The target is a DUF2958 domain-containing protein from Acidobacteriota: MSELLPEKLKIALPKISAQDGSKNPTVFAVFQFPLSGWIWFVTEADSYEDDICFFGYVVGLEREWGYFCLSELESVDIEGVRVRRDVDHVQRPLSECLQKYGLVEN

The starting design is an 83-residue minibinder: MKPEDVIKEAKKIFSEGKSPEERYEKSFEALKFVLEELGINDPKLIKSAINYLESRRPFVERGFSSKQSFYIVLGYIEKKLEQ

Folding the sequences together gives this model.
Amino acid sequence: MSELLPEKLKIALPKISAQDGSKNPTVFAVFQFPLSGWIWFVTEADSYEDDICFFGYVVGLEREWGYFCLSELESVDIEGVRVRRDVDHVQRPLSECLQKYGLVEN
Amino acid sequence: MKPEDVIKEAKKIFSEGKSPEERYEKSFEALKFVLEELGINDPKLIKSAINYLESRRPFVERGFSSKQSFYIVLGYIEKKLEQ
Repeated sequence: MSELLPEKLKIALPKISAQDGSKNPTVFAVFQFPLSGWIWFVTEADSYEDDICFFGYVVGLEREWGYFCLSELESVDIEGVRVRRDVDHVQRPLSECLQKYGLVEN
Repeated sequence: MKPEDVIKEAKKIFSEGKSPEERYEKSFEALKFVLEELGINDPKLIKSAINYLESRRPFVERGFSSKQSFYIVLGYIEKKLEQ
């Protein structure tokens, strides 16, 4: 069972490129790695081989849009700590997510 | 060297790799540089960082970039220094 990609989320996520025209796409899931403060704001997903490939806005040492796969995230393990999904996330625009997490730049 | 300058130089070392495989090998060189420059001798921290980078090898072999994995390790070290 994947705690990062429950069935309801997998069904809800639009296919990659579905939000290409949006300057403020809807974020369907937020993943966090607490030991380094990394946050993934997931906007789209597609099947890729026997994996799921996400597209989203990644905030870590830099802020960038990018692709990252479910298996890659599920394998993160430092000190026994793993990537977690924000179970309280409600679908909302990226700008609201950035405000909620204190990531708005002035 | 300040920690932020050490991190900046580590990113530079990583980016000098000309291929995904070369950048992955550079990530170990950059990690060694960070640990040495910051005087980190904690064996648990060192083991955790190295083990994580080694665990990324199968993904690099599948064609995945190692940038995110390397930056996660840098972030982990940065957070440890703030504590």

The site on the target includes an aromatic patch (F33, W38, W40) bordered by L35 and L61, a helical stretch carrying S71, E72 and S75, and a loop with nonpolar V76 and I78. Acidic residues lie around it, among them E49, D51, E62, E64 and E79. The binder meets this surface mainly through helices 3 and 4. Every structure and binding effect here is a computed estimate that only experiment could confirm. Each step mutates the incumbent, meaning the best design so far, and is compared with it.

Does R56L/Q68V improve predicted binding? No, it is far worse, and the model cannot place the binder reliably. In the incumbent, R56 on helix 3 hydrogen-bonds to the side chain and backbone of target S75, while Q68 on helix 4 rests against target W38 and W40 and hydrogen-bonds to W40. Leucine and valine side chains cannot form such bonds, which may explain the loss, though either mutation could be responsible.

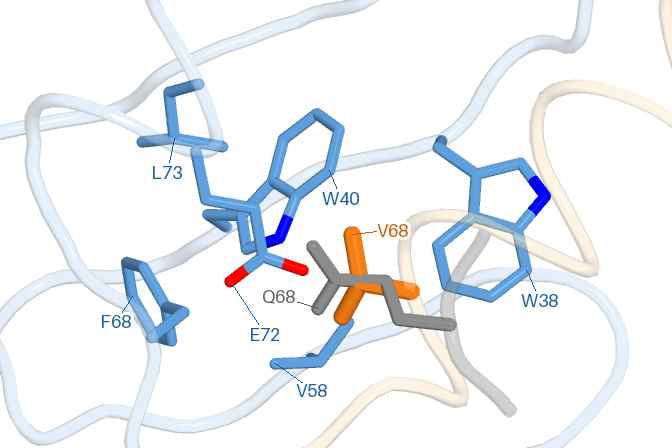
Binder mutation Q68V near target W38 and W40, with the old side chain in gray, the new one in orange and target residues in blue. These views use one predicted model apiece and draw its polar contacts as dashes; a bond that most other predictions lack is treated as absent in the text.

Is the R56K/I72Y variant predicted to be the better binder? No, it is predicted to be much worse, with no dependable binding mode. Lysine keeps the charge of binder R56 but offers fewer ways to hydrogen-bond with target S75. Binder I72, on helix 4, sits against target F33, W38 and W40, where a large, polar-tipped tyrosine may not fit. The two effects cannot be separated.

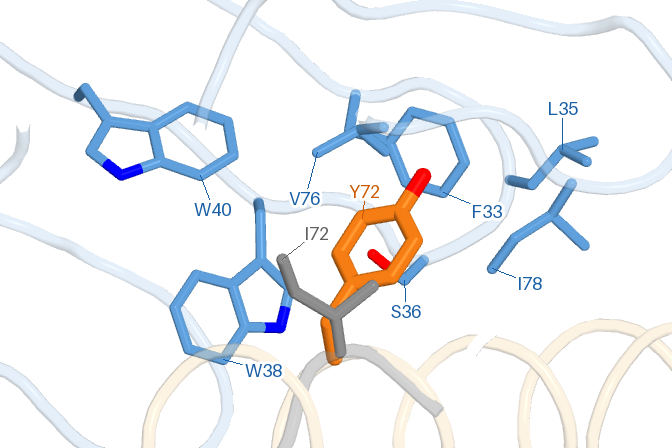
I72Y, laid onto the earlier design's pose, among target F33, W38 and W40.

Does the Y76Q variant gain or lose predicted affinity? It loses a great deal, and its position on the target becomes uncertain. Binder Y76, on helix 4, lies against target L35, I78 and E79 and hydrogen-bonds to E79. Glutamine can also donate a hydrogen bond, but it lacks the broad ring that seems to cover this partly nonpolar surface.

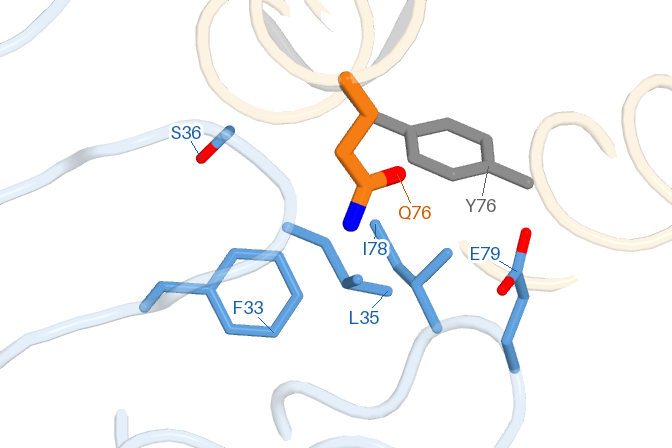
Y76Q, laid onto the earlier design's pose, beside target L35, I78 and E79.

Does Y71F/L74M weaken modelled binding? No, it looks about the same, so the incumbent stays. On binder helix 4, F71 touches target W38, L61 and E62 just as tyrosine does, and M74 takes over leucine's contact with target L61. The tyrosine hydroxyl appears dispensable.

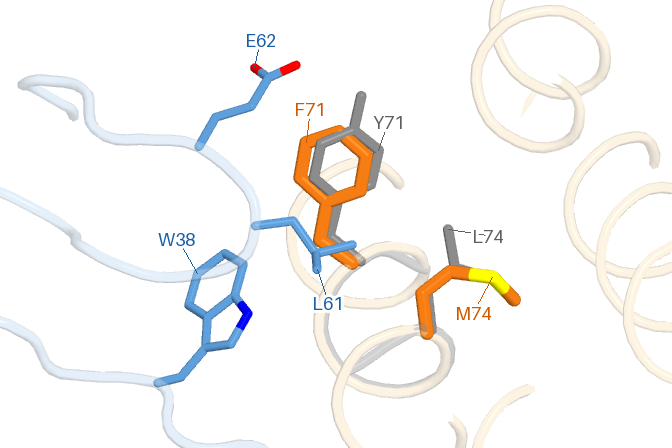
Y71F/L74M beside target W38, L61 and E62.

Does R62T/Y71I make the binder grip the target better in the prediction? No, it does worse, and no trustworthy pose emerges. Binder R62, on helix 3, only grazes target E49, D51 and S71, but threonine removes a positive charge near those acids. Isoleucine at binder 71 replaces the ring lying on target W38 with a short, branched group. Either could contribute.

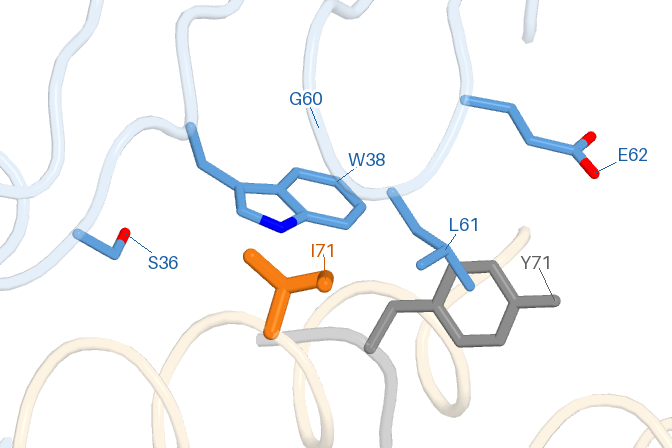
Y71I near target W38, L61 and E62.

Is Y76E predicted to give the better binder? No, it is predicted to be far worse, and the docking is again uncertain. Glutamate removes the binder's ring from target L35 and I78 and replaces a hydrogen-bond donor to target E79 with a like charge. As glutamine also fares badly here, losing the ring may be damaging enough by itself.

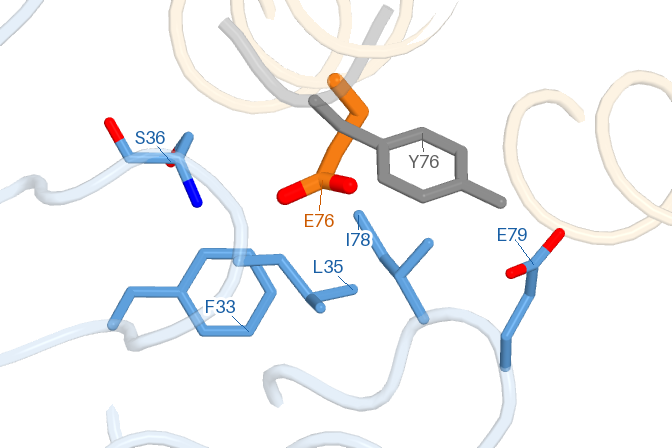
Y76E near target L35, I78 and E79.

Does computed affinity rise or fall with Y71E? It rises, and this variant becomes the incumbent. Binder E71 still lies against target W38 and L61, but gives up tyrosine's contact with target E62 and sits near the like charge of target E64. Elsewhere, binder Q68 gains a hydrogen bond to target E72. That bond may help, but the contacts do not readily explain a gain from adding an acid here.

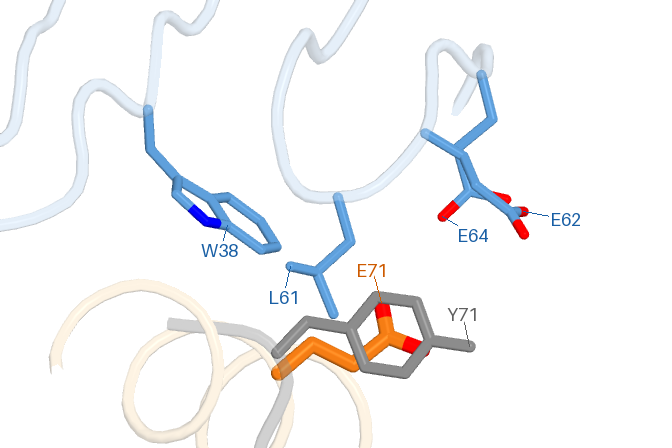
Y71E among target W38, L61, E62 and E64.

Is E71L/Y76L expected to weaken binding? Yes, it is. Binder L71 touches target W38, L61 and E62 without the charge repulsion, while L76 keeps target L35 and I78 but loses the packing and hydrogen bond with E79. Binder Q68 also loses its contacts with target W40 (packing) and E72, although binder K67 gains a salt bridge to target E62. Nonpolar bulk alone may be insufficient at binder 76, but reversing the helpful glutamate at 71 could also account for the drop.

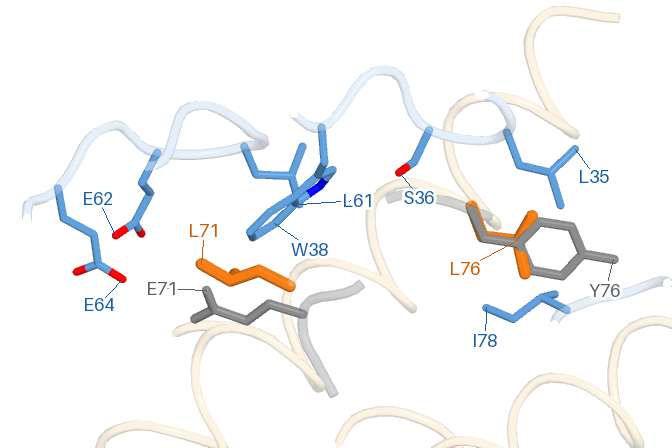
E71L/Y76L with target L35, W38, L61, E62 and I78.

Does Y52F/I72L improve modelled binding? Yes, binding goes up, and both mutations are carried forward. Binder F52, on helix 3, keeps tyrosine's contacts with target V76 and I78, a nonpolar pair well suited to a plain ring. Binder L72 stays on target F33 and W38 but trades W40 for V76. Binder L45 and S48 now reach target E79, while Q68 loses its bond to target E72. A slightly different seating may underlie the gain, which belongs to the pair.

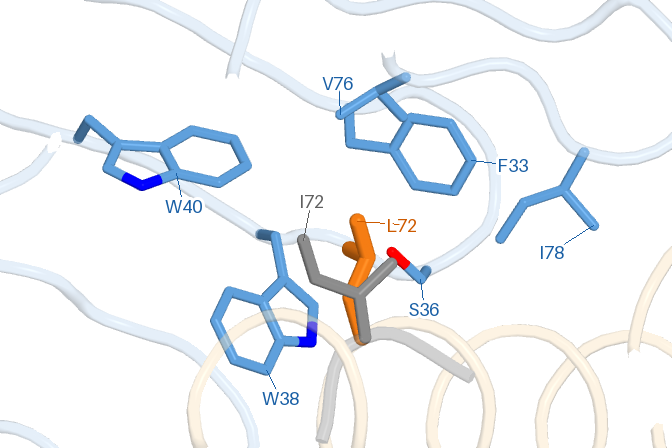
I72L among target F33, W38, W40 and V76.

Is the F59M variant predicted to bind better? No, it is predicted to bind far worse. Binder F59, on helix 3, spreads across target C69, S71 and E72, whereas methionine touches only E72. Binder L45 and S48 also lose target E79, and new contacts from binder Q68 and L72 do not compensate. A flat, rigid ring seems to cover this stretch better than a flexible chain.

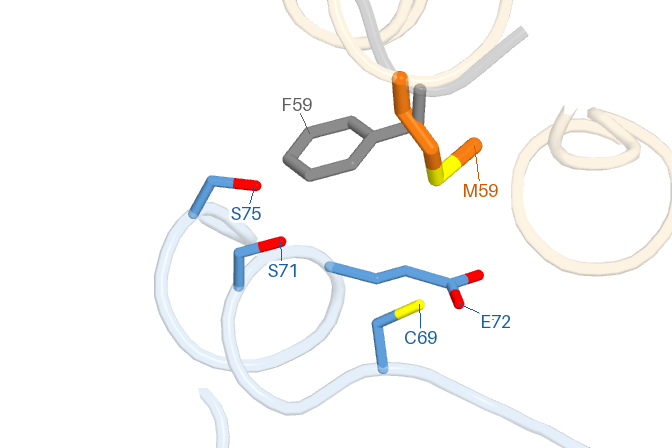
F59M beside target C69, S71, E72 and S75.

Does G75S/K79Y gain or lose predicted affinity? It gains, giving a new incumbent. On binder helix 4, G75 hardly reaches the target, whereas serine touches target W38 and hydrogen-bonds to it. Binder Y79 keeps lysine's contact with target L35 but drops S36, and binder L45 gains a backbone hydrogen bond to target E79. The small polar group beside the tryptophan is a plausible source of the gain, though tyrosine may share the credit.

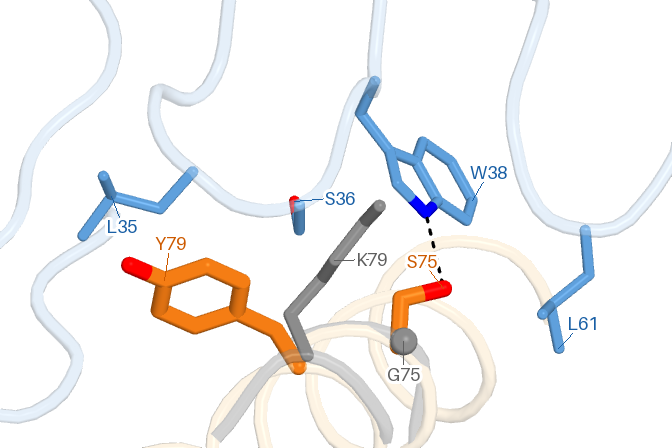
G75S/K79Y near target L35, S36 and W38.

Does R62K/S75G weaken computed binding? Yes, severely. In the incumbent, binder R62 now forms salt bridges with target E49 and D51, whereas lysine holds no lasting contact despite its equal charge. Glycine at binder 75 gives up the hydrogen bond to target W38, and binder L45 loses its hold on target E79. Arginine's reach and forked tip probably suit the two acids, but its loss cannot be separated from the serine's.

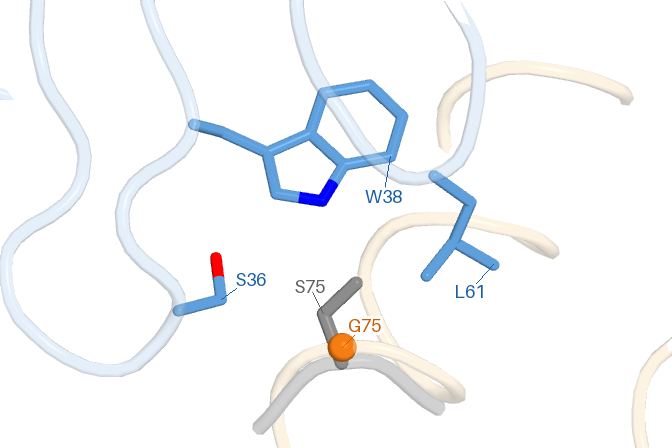
S75G near target S36, W38 and L61.

Does A49S/R56Q make predicted binding better? Yes, and the pair joins the incumbent. Neither alanine nor serine at binder 49, on helix 3, makes a stable target contact. Binder Q56 keeps a hydrogen bond to target S75 but loses arginine's bonds to the backbone of target E72 and S75. Meanwhile binder K44, S48 and F59 gain contacts with target E79, I78 and S75, respectively. The shorter glutamine may let helix 3 settle differently, though an indirect effect of the serine remains possible.

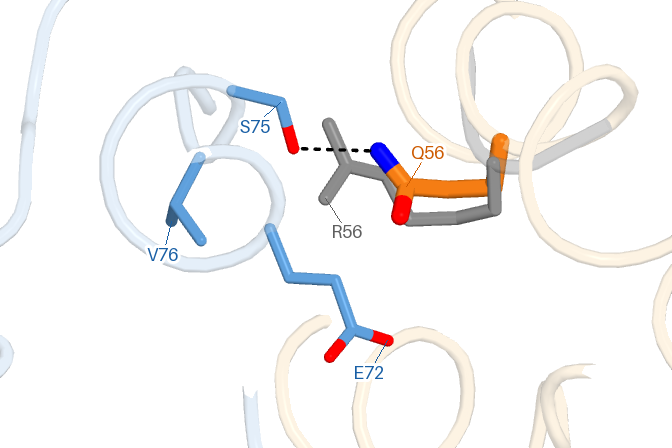
R56Q beside target E72, S75 and V76.

Is the L74I variant predicted to be the better binder? No, it is predicted to be comparable and is not kept. Binder L74 rests on target L61, which isoleucine only brushes, while binder K11 picks up contact with L61 and binder R62 hydrogen-bonds to target S71. Together with the earlier methionine, this suggests that binder 74 accepts several nonpolar shapes.

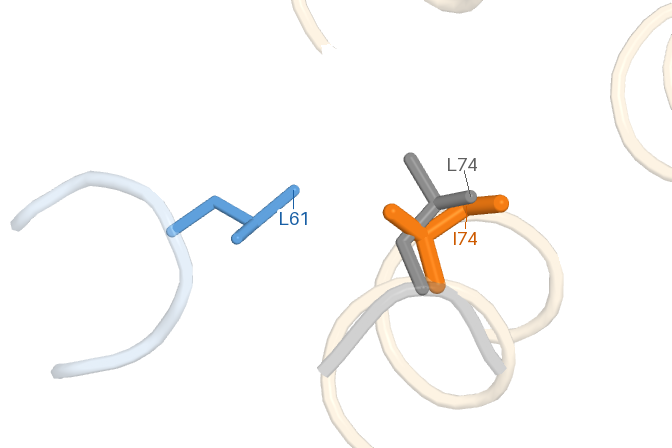
L74I next to target L61.

Does modelled affinity go up or down with L45K? It goes down. Binder L45, on helix 3, lies against target E79 and hydrogen-bonds to it through the backbone. Lysine might seem a natural partner for that acid, yet it scarcely touches it, and the salt bridge from binder K67 to target E62 also disappears. Leucine's packing may be what holds the backbone in bonding position.

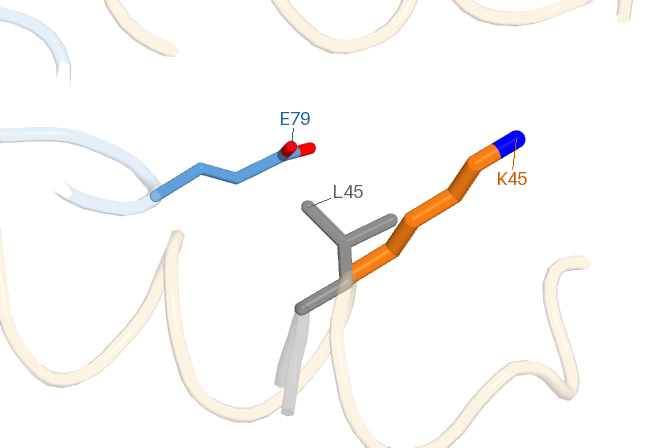
L45K next to target E79.

Does E71D/Y76D weaken predicted binding? Yes, drastically, leaving no credible pose. Aspartate at binder 71 is shorter than the glutamate that lies along target W38 and L61. At binder 76 it removes a ring now touching target F33, I78, E79 and V81, and puts an acid beside E79. The earlier results at 76 make that mutation the likelier culprit, though it is not tested alone.

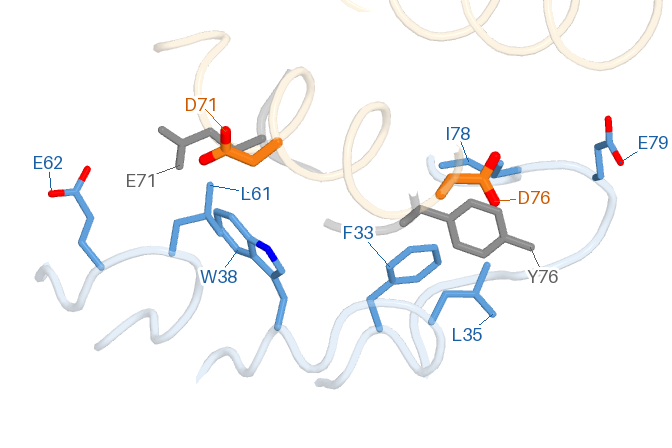
E71D/Y76D with target F33, W38, L61, I78 and E79.

Does F59Y help the binder hold the target in the model? No, it binds worse. Binder Y59 keeps phenylalanine's contacts with target S71, E72 and S75 and adds a hydrogen bond to the backbone of S71. However, binder S48 loses target I78, and binder E71 comes near the like charge of target E64. The hydroxyl may cost more in shedding water or shifting the pose than its bond returns.

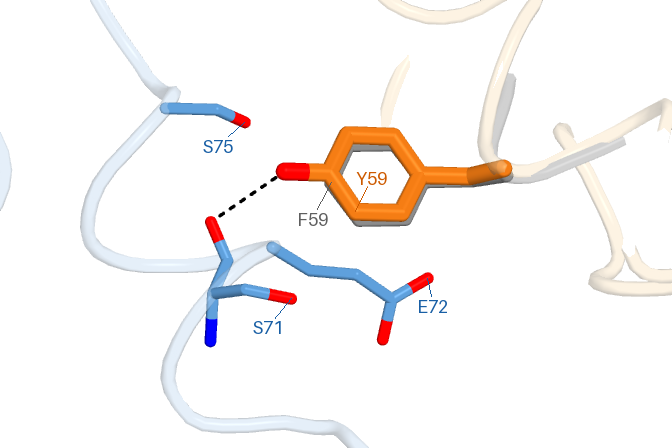
F59Y beside target S71, E72 and S75.

Is the F59Y/K67S variant predicted to be the better binder? No, it is predicted to be far worse. Binder Y59 hydrogen-bonds to both the backbone and side chain of target S71 but leaves target S75. Binder K67, on helix 4, forms salt bridges with target E62 and E64, whereas serine makes no persistent contact. Since F59Y alone costs less, the further drop probably reflects those lost charge pairs.

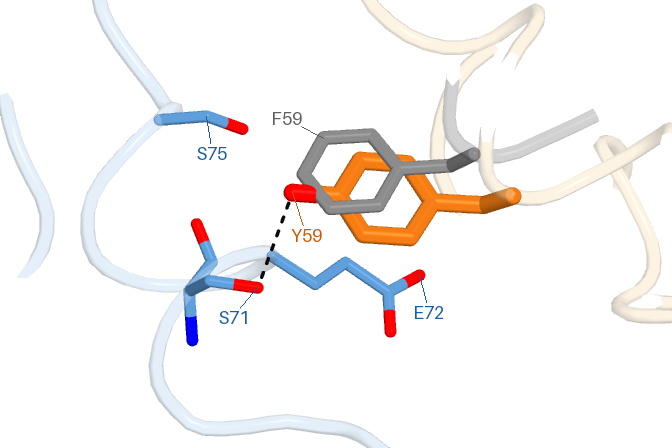
F59Y beside target S71, E72 and S75.

The best design overall carries A49S/Y52F/R56Q/Y71E/I72L/G75S/K79Y. It is predicted to bind far better than the start, with a confidently modelled interface: MKPEDVIKEAKKIFSEGKSPEERYEKSFEALKFVLEELGINDPKLIKSSINFLESQRPFVERGFSSKQSFELVLSYIEYKLEQ

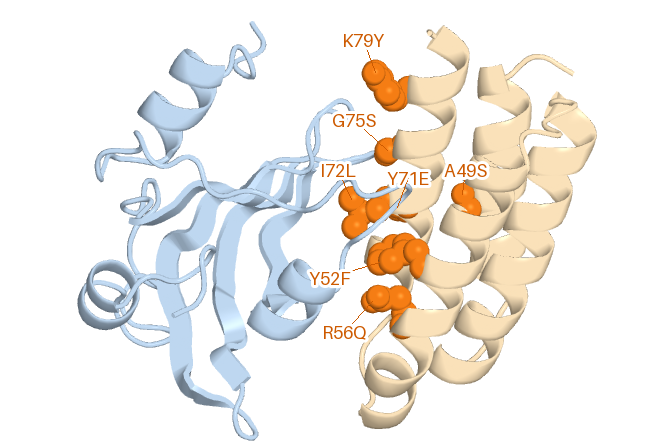
The whole final complex, with the target in pale blue, the binder in pale orange and the side chains that differ from the start as orange spheres.

Against this target, the predictions favor a nonpolar core with well-placed polar partners. Single mutations support tyrosine at binder 76, against target I78 and E79, phenylalanine at 59, against the target's S71 to S75 stretch, and leucine at 45, against target E79. They also favor glutamate over tyrosine at binder 71, for unclear reasons. Evidence from paired mutations supports binder F52 and L72 on the nonpolar surface around target V76, I78 and F33, and binder Q56, Q68 and S75 as hydrogen-bond partners for target S75, W40 and W38, respectively. It likewise supports binder R62 facing target E49 and D51, and binder K67 facing target E62 and E64. Binder 74 tolerates some nonpolar variation.

The predictions disfavor replacing the ring at binder 76, especially with a polar or acidic side chain, putting methionine or tyrosine at 59, and removing the charge at 67. They also caution against judging by charge or hydrogen bonds alone: lysine at binder 45 and the extra bond from tyrosine at 59 both look attractive, yet both variants are predicted to bind worse.